The binder covers a patch of the target built from three pieces. A helix offers E61, T64, Q65, R66, G68, G69, V71 and R72. Beside it, strand residues V4, R6 and V85 form one edge, and the loop from L79 to P83, rich in proline, forms the other. The patch is mixed in character: R6, R66 and R72 bring positive charge, the two glycines leave the helix surface bare, and the prolines offer nonpolar surface next to exposed backbone.

The target is an ABM domain-containing protein, and the sequence shown may be only one of its domains. All structures and binding effects in these notes are computed predictions; none has been measured.

Target sequence: MHAVFRRYEGVTDPAEAGRRVNEGFVPLIQQVPGFVAYYWVDAGGGVMVSTSIFQDPAGAEESTQRAGGFVRDRLAELLPNPPQVTAGEVVAQA

The binder is an 88-residue miniprotein. Two of its helices do the work at the interface. Helix 2 carries I36, E37, L40, A41, M44, I45, M47 and R48; helix 3 carries D60, Y63, D64 and I66. Each mutant below is compared with the reference, meaning the best design so far.

Starting design: GKPRFEFKMKMPEKDKEKIKELVEEAKNAKGKGARIEAILAVLMILMRAAKDEETKKDIDEVYDLIEEGFDVSAESEGDSVTITLEKN

In silico complex, binder last:
Amino acid sequence: MHAVFRRYEGVTDPAEAGRRVNEGFVPLIQQVPGFVAYYWVDAGGGVMVSTSIFQDPAGAEESTQRAGGFVRDRLAELLPNPPQVTAGEVVAQA
Amino acid sequence: GKPRFEFKMKMPEKDKEKIKELVEEAKNAKGKGARIEAILAVLMILMRAAKDEETKKDIDEVYDLIEEGFDVSAESEGDSVTITLEKN
């Protein structure tokens, strides 16, 4: 199982970012083979963290390939900085 | 031969160090996913710095080719960054 965390800083309108992700990106990522879960967290202070979980790295790669266009078209004006990305193998779960 | 696209742009001075860091991350990435992540971060910076519509259209083409599954790589040299996409 593979997880990708994306930390965005400087987000001034997390509610609108969340709405756009729910409307446009969630349906897209759910179609990717091996999809397990996706959360986008409003951590406050302009910080948002997304979590993408796949059964293996291939699904995560495909979701990343598709996500670029969505970010460019629907999110870029709300995301002033590129994300800091952390990814790896899930070694414990519930 | 193979379908190939190359995009080159002068790095904005204020972002030069960050772009070089991301290009190095892409070169050292363990796996295609991590490489694409680093390059998408570069594209976000370049799109905001782009001054004319032709440059923006070329960056849009890079995004489209990544989504189509082209193999993507990045290189920085001097004040410029180059992004290369190849089919297969």

## Mutant 1: E37D

The change is E37D, in binder helix 2, and the modelled interaction gets stronger. In the starting design, E37 forms a salt bridge with target R6, hydrogen-bonds to T64 and touches T64 and V85. D37 keeps the salt bridge and the V85 contact but gives up T64. Aspartate has the same charge on a shorter side chain, so the likely reading is that the charge matters more here than the extra reach. The contact list alone, which gets shorter, does not explain the gain. This mutant becomes the reference.

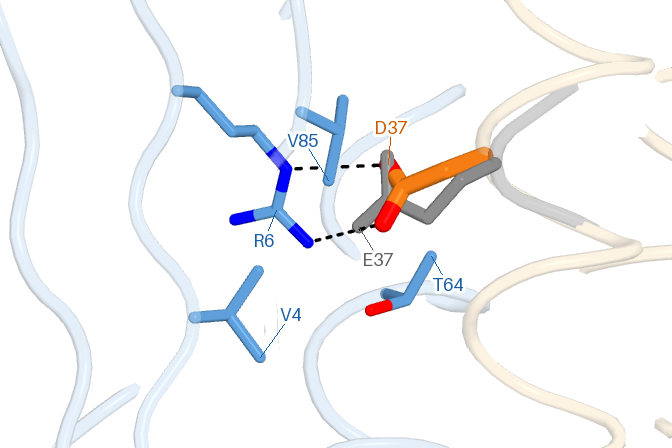
Close-up of E37D, with the old side chain in gray, the new one in orange and target residues V4, R6, T64 and V85 in blue. Only one of the repeated predictions is pictured each time, with dashes for its possible hydrogen bonds; a bond that most other predictions lack is treated as absent in the text.

## Mutant 2: I36V and D37T

Two neighboring changes in helix 2, I36V and D37T, come together, and predicted affinity falls sharply. In the reference, I36 lies against target T64 and Q65, while D37 pairs with R6 and touches V85. The model does not place this mutant reliably on the target, so no new contacts can be read. Threonine is neutral and cannot form a salt bridge with R6, which may be part of the loss, but the pair does not show how much either change contributes. The reference stays.

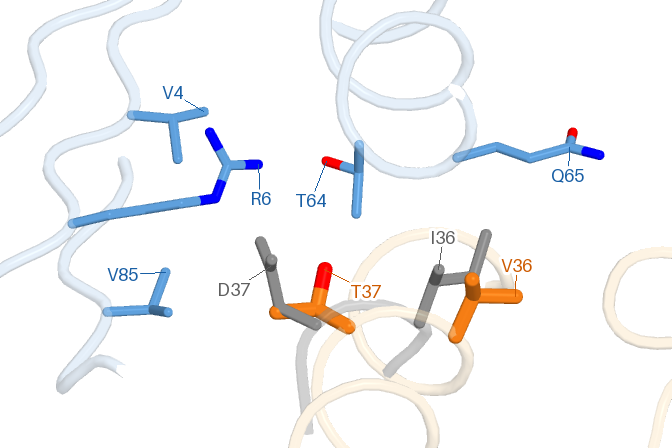
Close-up of I36V and D37T, with target residues V4, R6, T64, Q65 and V85.

## Mutant 3: A41I and Y63W

This mutant combines A41I in helix 2 with Y63W in helix 3, and the calculation strongly disfavors it. In the reference, A41 sits against target P82, and Y63 covers G68 and R72. Again the predicted placement is too uncertain to give new contacts. Both new side chains are larger than the old ones, so crowding is a reasonable guess, though the two changes cannot be separated. The reference is unchanged.

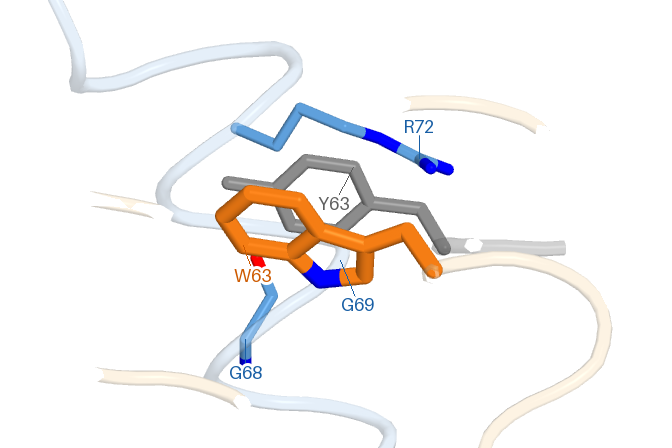
Close-up of Y63W, with target residues G68, G69 and R72.

## Mutant 4: R48K

The change is R48K, near the end of the helix 2 contact surface, and predicted affinity is essentially unchanged. In the reference, the R48 side chain hydrogen-bonds to the backbone of target A76, L79 and P80, and also rests on P80. K48 keeps the bonds to A76 and L79 and the contact with P80, losing only one bond. Lysine is also long and positively charged, which probably lets it stand in for arginine. With no gain to carry forward, the reference keeps R48.

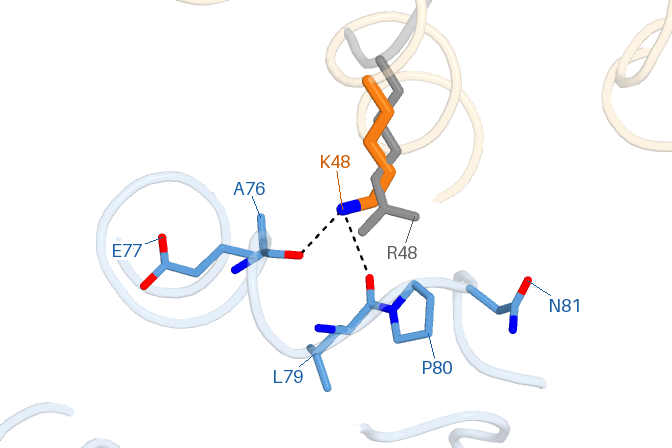
Close-up of R48K, with target residues A76, E77, L79, P80 and N81.

## Mutant 5: D60G

The change is D60G, in helix 3, and it is predicted to destabilize the complex. D60 meets target R72 twice in the reference: through a hydrogen bond from its own backbone and through a side-chain salt bridge. G60 keeps the backbone bond and loses the salt bridge. M44 and M47 pick up contacts with L79 and R72, but these do not make up the difference. Glycine removes the whole polar side chain, a plausible cause of the loss, though this mutant cannot say whether charge or mere polarity is what is missed. The reference stays.

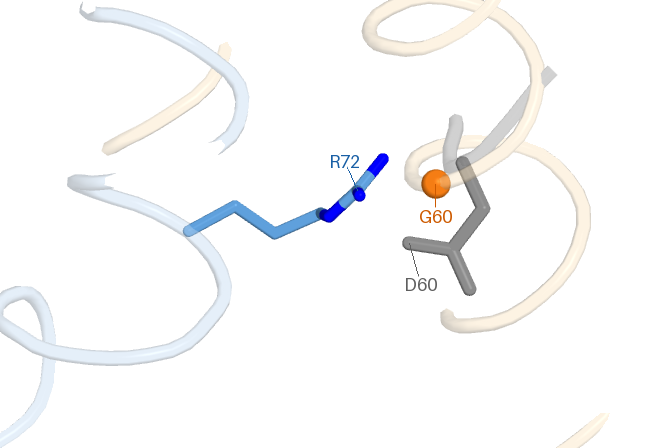
Close-up of D60G, with target residue R72.

## Mutant 6: D37A

The change is D37A, back in helix 2, and there is a large predicted loss. D37 holds a salt bridge with target R6 and touches V85; A37 still touches V85 but has nothing to offer R6. Because the V85 contact survives, the lost charge pair is the likeliest explanation. The reference keeps D37.

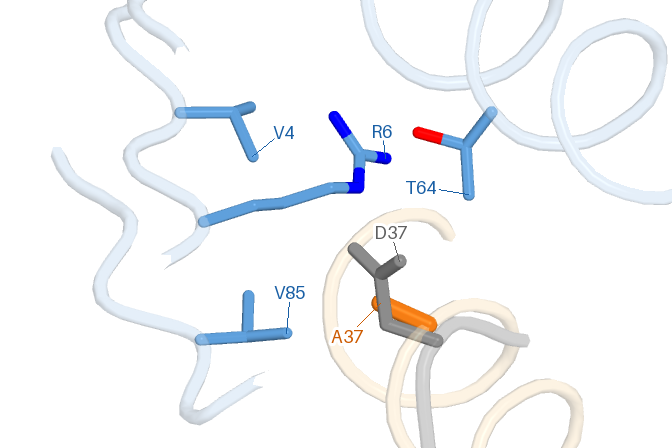
Close-up of D37A, with target residues V4, R6, T64 and V85.

## Mutant 7: P3L and E67L

Two distant changes, P3L in strand 1 and E67L in helix 3, are made together, and the calculation favors the result. Position 3 has no lasting contact with the target before or after. At position 67, the glutamate lies against target R66, while the leucine lies against G69. Elsewhere, D37 and L40 gain contact with T64 and M44 with V71, while A41 loses P82 and R48 loses its packing on P80. A nonpolar side chain over bare glycine is a sensible match, but P3L could also contribute, for instance within the binder itself, so the credit stays shared. Both changes enter the reference.

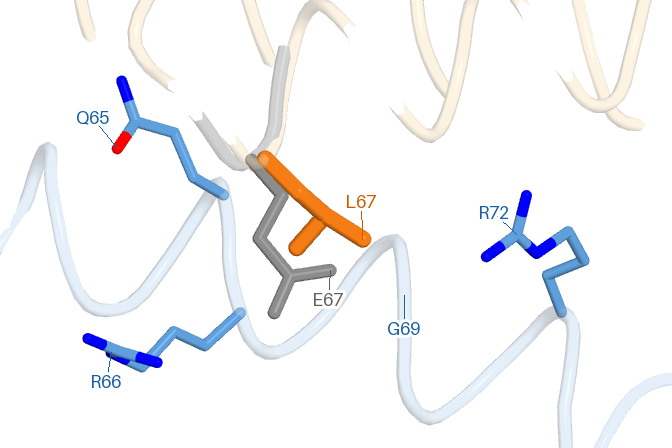
Close-up of E67L, with target residues Q65, R66, G69 and R72.

## Mutant 8: D60W

The change is D60W, and the modelled interaction gets much weaker. The backbone hydrogen bond from position 60 to target R72 remains, but the salt bridge gives way to packing of the tryptophan on R72. A large, mostly nonpolar ring is probably a poor substitute for a small acid at this spot. The reference keeps D60.

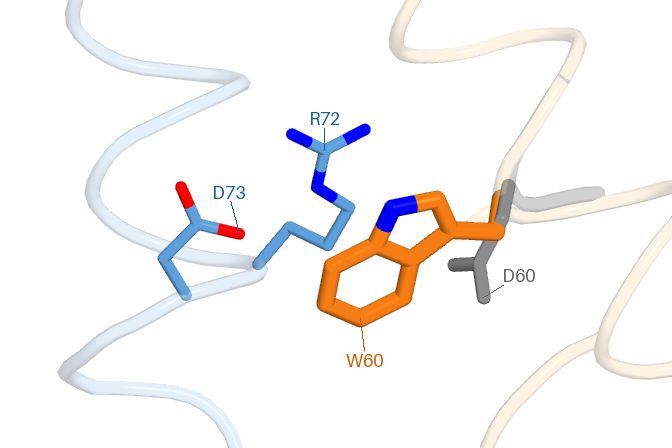
Close-up of D60W, with target residues R72 and D73.

## Mutant 9: L40Y

The change is L40Y, in the middle of helix 2, and predicted affinity rises. L40 rests on target T64 and G68. Y40 keeps G68, exchanges T64 for Q65, and adds a side-chain hydrogen bond to the backbone of Q65. The backbone of I66, in helix 3, also gains a hydrogen bond to Q65. Tyrosine joins an aromatic ring to a polar hydroxyl, so it can cover the surface and hydrogen-bond at once, which likely accounts for the gain. This mutant becomes the reference.

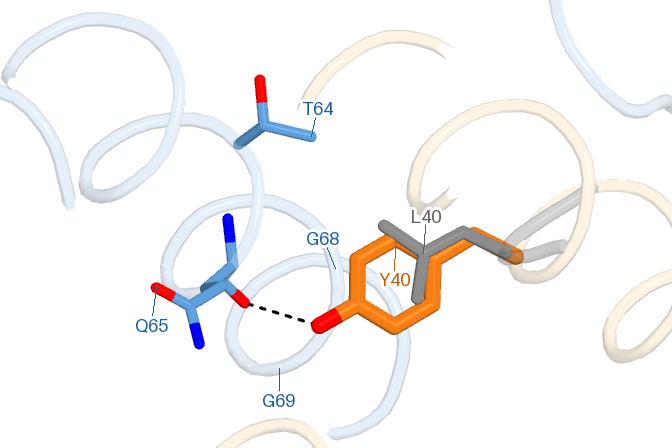
Close-up of L40Y, with target residues T64, Q65, G68 and G69.

## Mutant 10: Y63T

The change is Y63T, in helix 3, and it weakens the predicted binding. Y63 spans target G68 and R72; T63 reaches only R72. The nearby salt bridge between D60 and R72 disappears as well. Threonine is much smaller and has no ring, so lost coverage is the simplest inference. The reference keeps Y63.

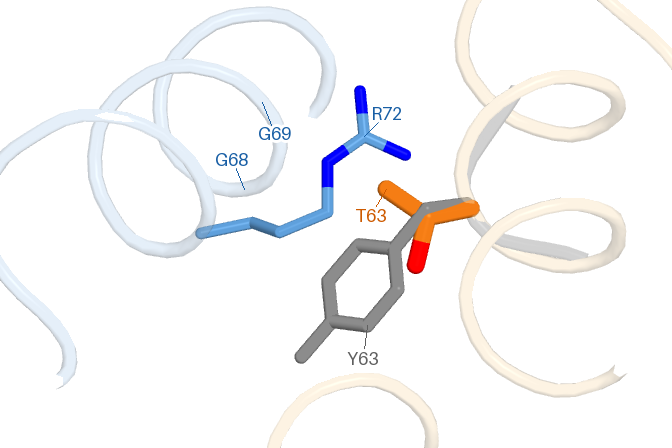
Close-up of Y63T, with target residues G68, G69 and R72.

## Mutant 11: L67F

The change is L67F, and the complex is predicted to be far less stable. On paper the contacts look richer: L67 touches only target G69, whereas F67 touches G68, G69 and R72 and adds a backbone hydrogen bond to Q65. The one recorded loss is D37's contact with T64. These contacts do not explain the result. Phenylalanine is bulkier, and a strain they do not show is possible, but that is only a guess. The reference keeps L67.

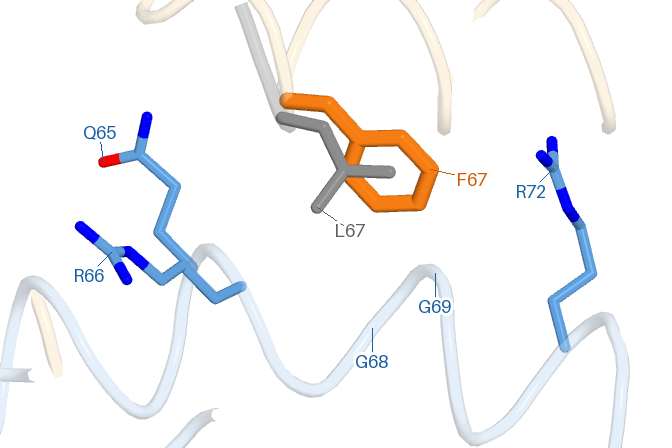
Close-up of L67F, with target residues Q65, R66, G68, G69 and R72.

## Mutant 12: R48W

The change is R48W, in helix 2, and the calculation disfavors it heavily. In the current reference, the R48 side chain hydrogen-bonds to the backbone of target P80 and to N81. W48 rests on P80 and makes neither bond. Packing an aromatic ring on proline is often favorable, yet here it does not seem to repay the lost polar contacts. The reference keeps R48.

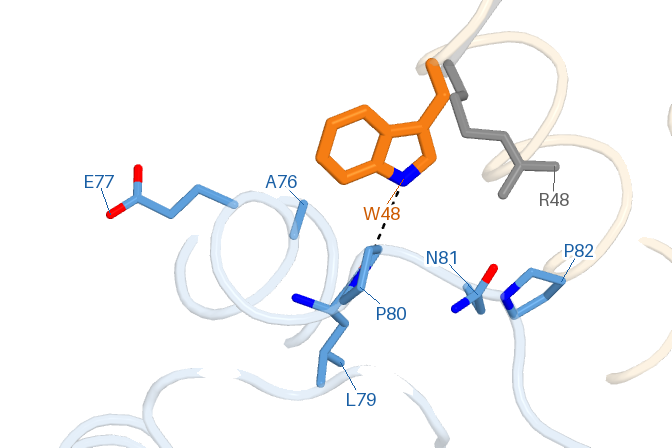
Close-up of R48W, with target residues A76, E77, L79, P80, N81 and P82.

## Mutant 13: M44I

The change is M44I, also in helix 2, and the prediction barely moves. Methionine and isoleucine both sit against target P82. Both are nonpolar and of similar bulk, so an even result is unsurprising. With nothing gained, the reference keeps M44.

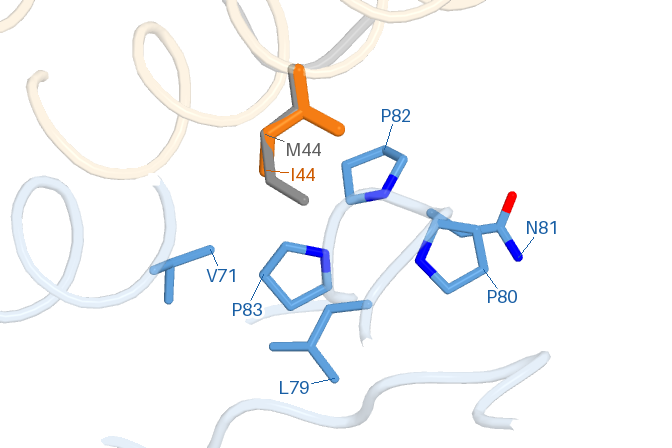
Close-up of M44I, with target residues V71, L79, P80, N81, P82 and P83.

## Mutant 14: R48N and D60G

This mutant joins R48N in helix 2 to D60G in helix 3, and a large loss is predicted. N48 keeps the side-chain bond to the backbone of target P80 but loses N81. G60 keeps its backbone bond to R72 and loses the salt bridge. The backbone bond from I66 to Q65 is gone too. D60G alone was already unfavorable in an earlier reference, and asparagine is shorter than arginine and uncharged, but the share due to R48N is not isolated. The reference stays.

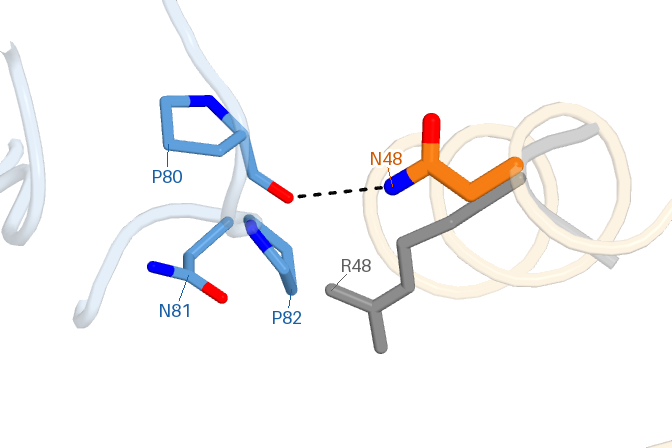
Close-up of R48N, with target residues P80, N81 and P82.

## Mutant 15: D64Q

The change is D64Q, in helix 3, and predicted affinity drops steeply. D64 forms a salt bridge with target R72; Q64 makes only slight contact with it. Glutamine is polar but neutral, so the missing negative charge is the probable cause. The reference keeps D64.

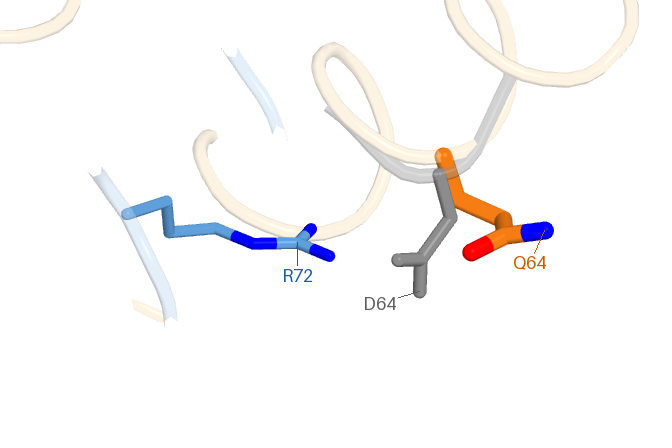
Close-up of D64Q, with target residue R72.

## Mutant 16: D60N

The change is D60N, and the modelled interaction holds about level. N60 keeps the backbone hydrogen bond to target R72 but not the salt bridge. So losing that salt bridge does not by itself explain the poorer results of glycine and tryptophan here. Asparagine is close to aspartate in size and still polar, which may be enough. The reference keeps D60.

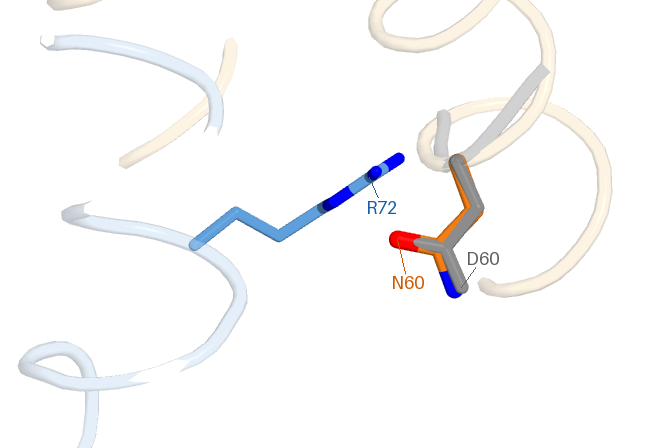
Close-up of D60N, with target residue R72.

## Mutant 17: R48W and Y63D

The changes are R48W in helix 2 and Y63D in helix 3, and binding is predicted to be far weaker. In the reference, R48 bonds to the backbone of target P80 and to N81, while Y63 covers G68 and R72. The mutant's placement is too uncertain to yield new contacts. R48W alone already brought a large loss, so the effect of Y63D cannot be singled out. The reference stands.

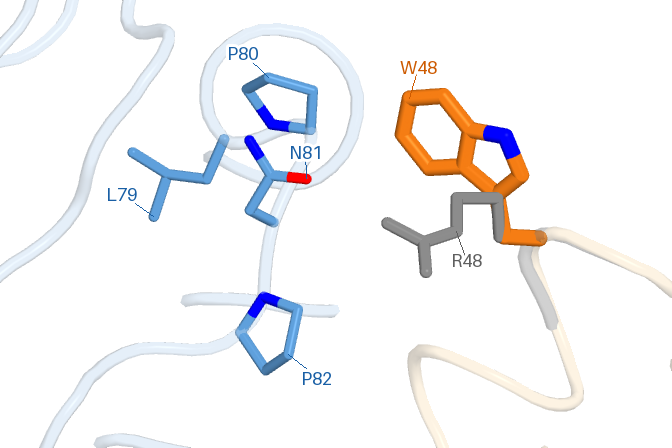
Close-up of R48W, laid onto the earlier design's pose, with target residues L79, P80, N81 and P82.

## The final design

The best design overall is the L40Y mutant, which carries P3L, E37D, L40Y and E67L. Against the starting design, its predicted gain is large, and the model places its interface with confidence.

Final design: GKLRFEFKMKMPEKDKEKIKELVEEAKNAKGKGARIDAIYAVLMILMRAAKDEETKKDIDEVYDLILEGFDVSAESEGDSVTITLEKN

Helix 2 runs from K32, which touches target E61, through D37 at R6 and Y40 at Q65 and G68, to A41, M44 and I45 on P82 and R48 at P80 and N81. Helix 3 adds D60 and D64 at R72, Y63 over G68 and R72, I66 at Q65 and L67 on G69.

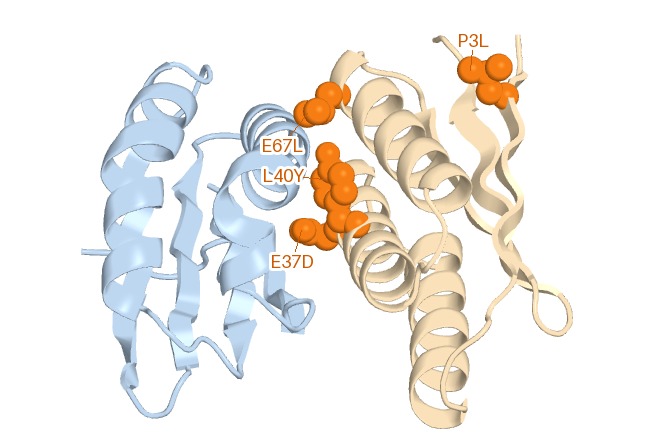
The whole final complex, with the target in pale blue, the binder in pale orange, and the side chains that differ from the start shown as orange spheres.

## What this target wants from a binder

The predictions favor negative charge opposite the target's arginines, but not equally everywhere. Position 37, facing R6, wants an acid: aspartate does better than glutamate, and alanine costs a great deal. Position 64, facing R72, also appears to need its charge, since neutral glutamine fares badly. Position 60 is more forgiving. Asparagine matches aspartate there, while glycine and tryptophan do worse, so a small polar side chain seems to be the requirement.

Over the helix around Q65 and G68, the predictions favor tyrosine at position 40, where it combines coverage with a hydrogen bond. Position 63 also favors tyrosine over the much smaller threonine; tryptophan and aspartate were tried there only alongside other changes, so their own effects remain open. At position 67, leucine arrived in a favorable pair and phenylalanine is clearly disfavored, so added bulk is a risk even when it brings more contacts.

At the proline-rich loop, position 48 wants a long, positively charged side chain that can hydrogen-bond: arginine and lysine are about equal, and tryptophan is poor. Position 44 accepts either methionine or isoleucine against P82. Positions 36 and 41 were changed only in pairs, so keeping isoleucine and alanine there is the cautious choice, not a proven need.

The main things to avoid are removing the acids at 37 and 64, placing tryptophan at 48 or 60, and judging a change by its number of contacts alone.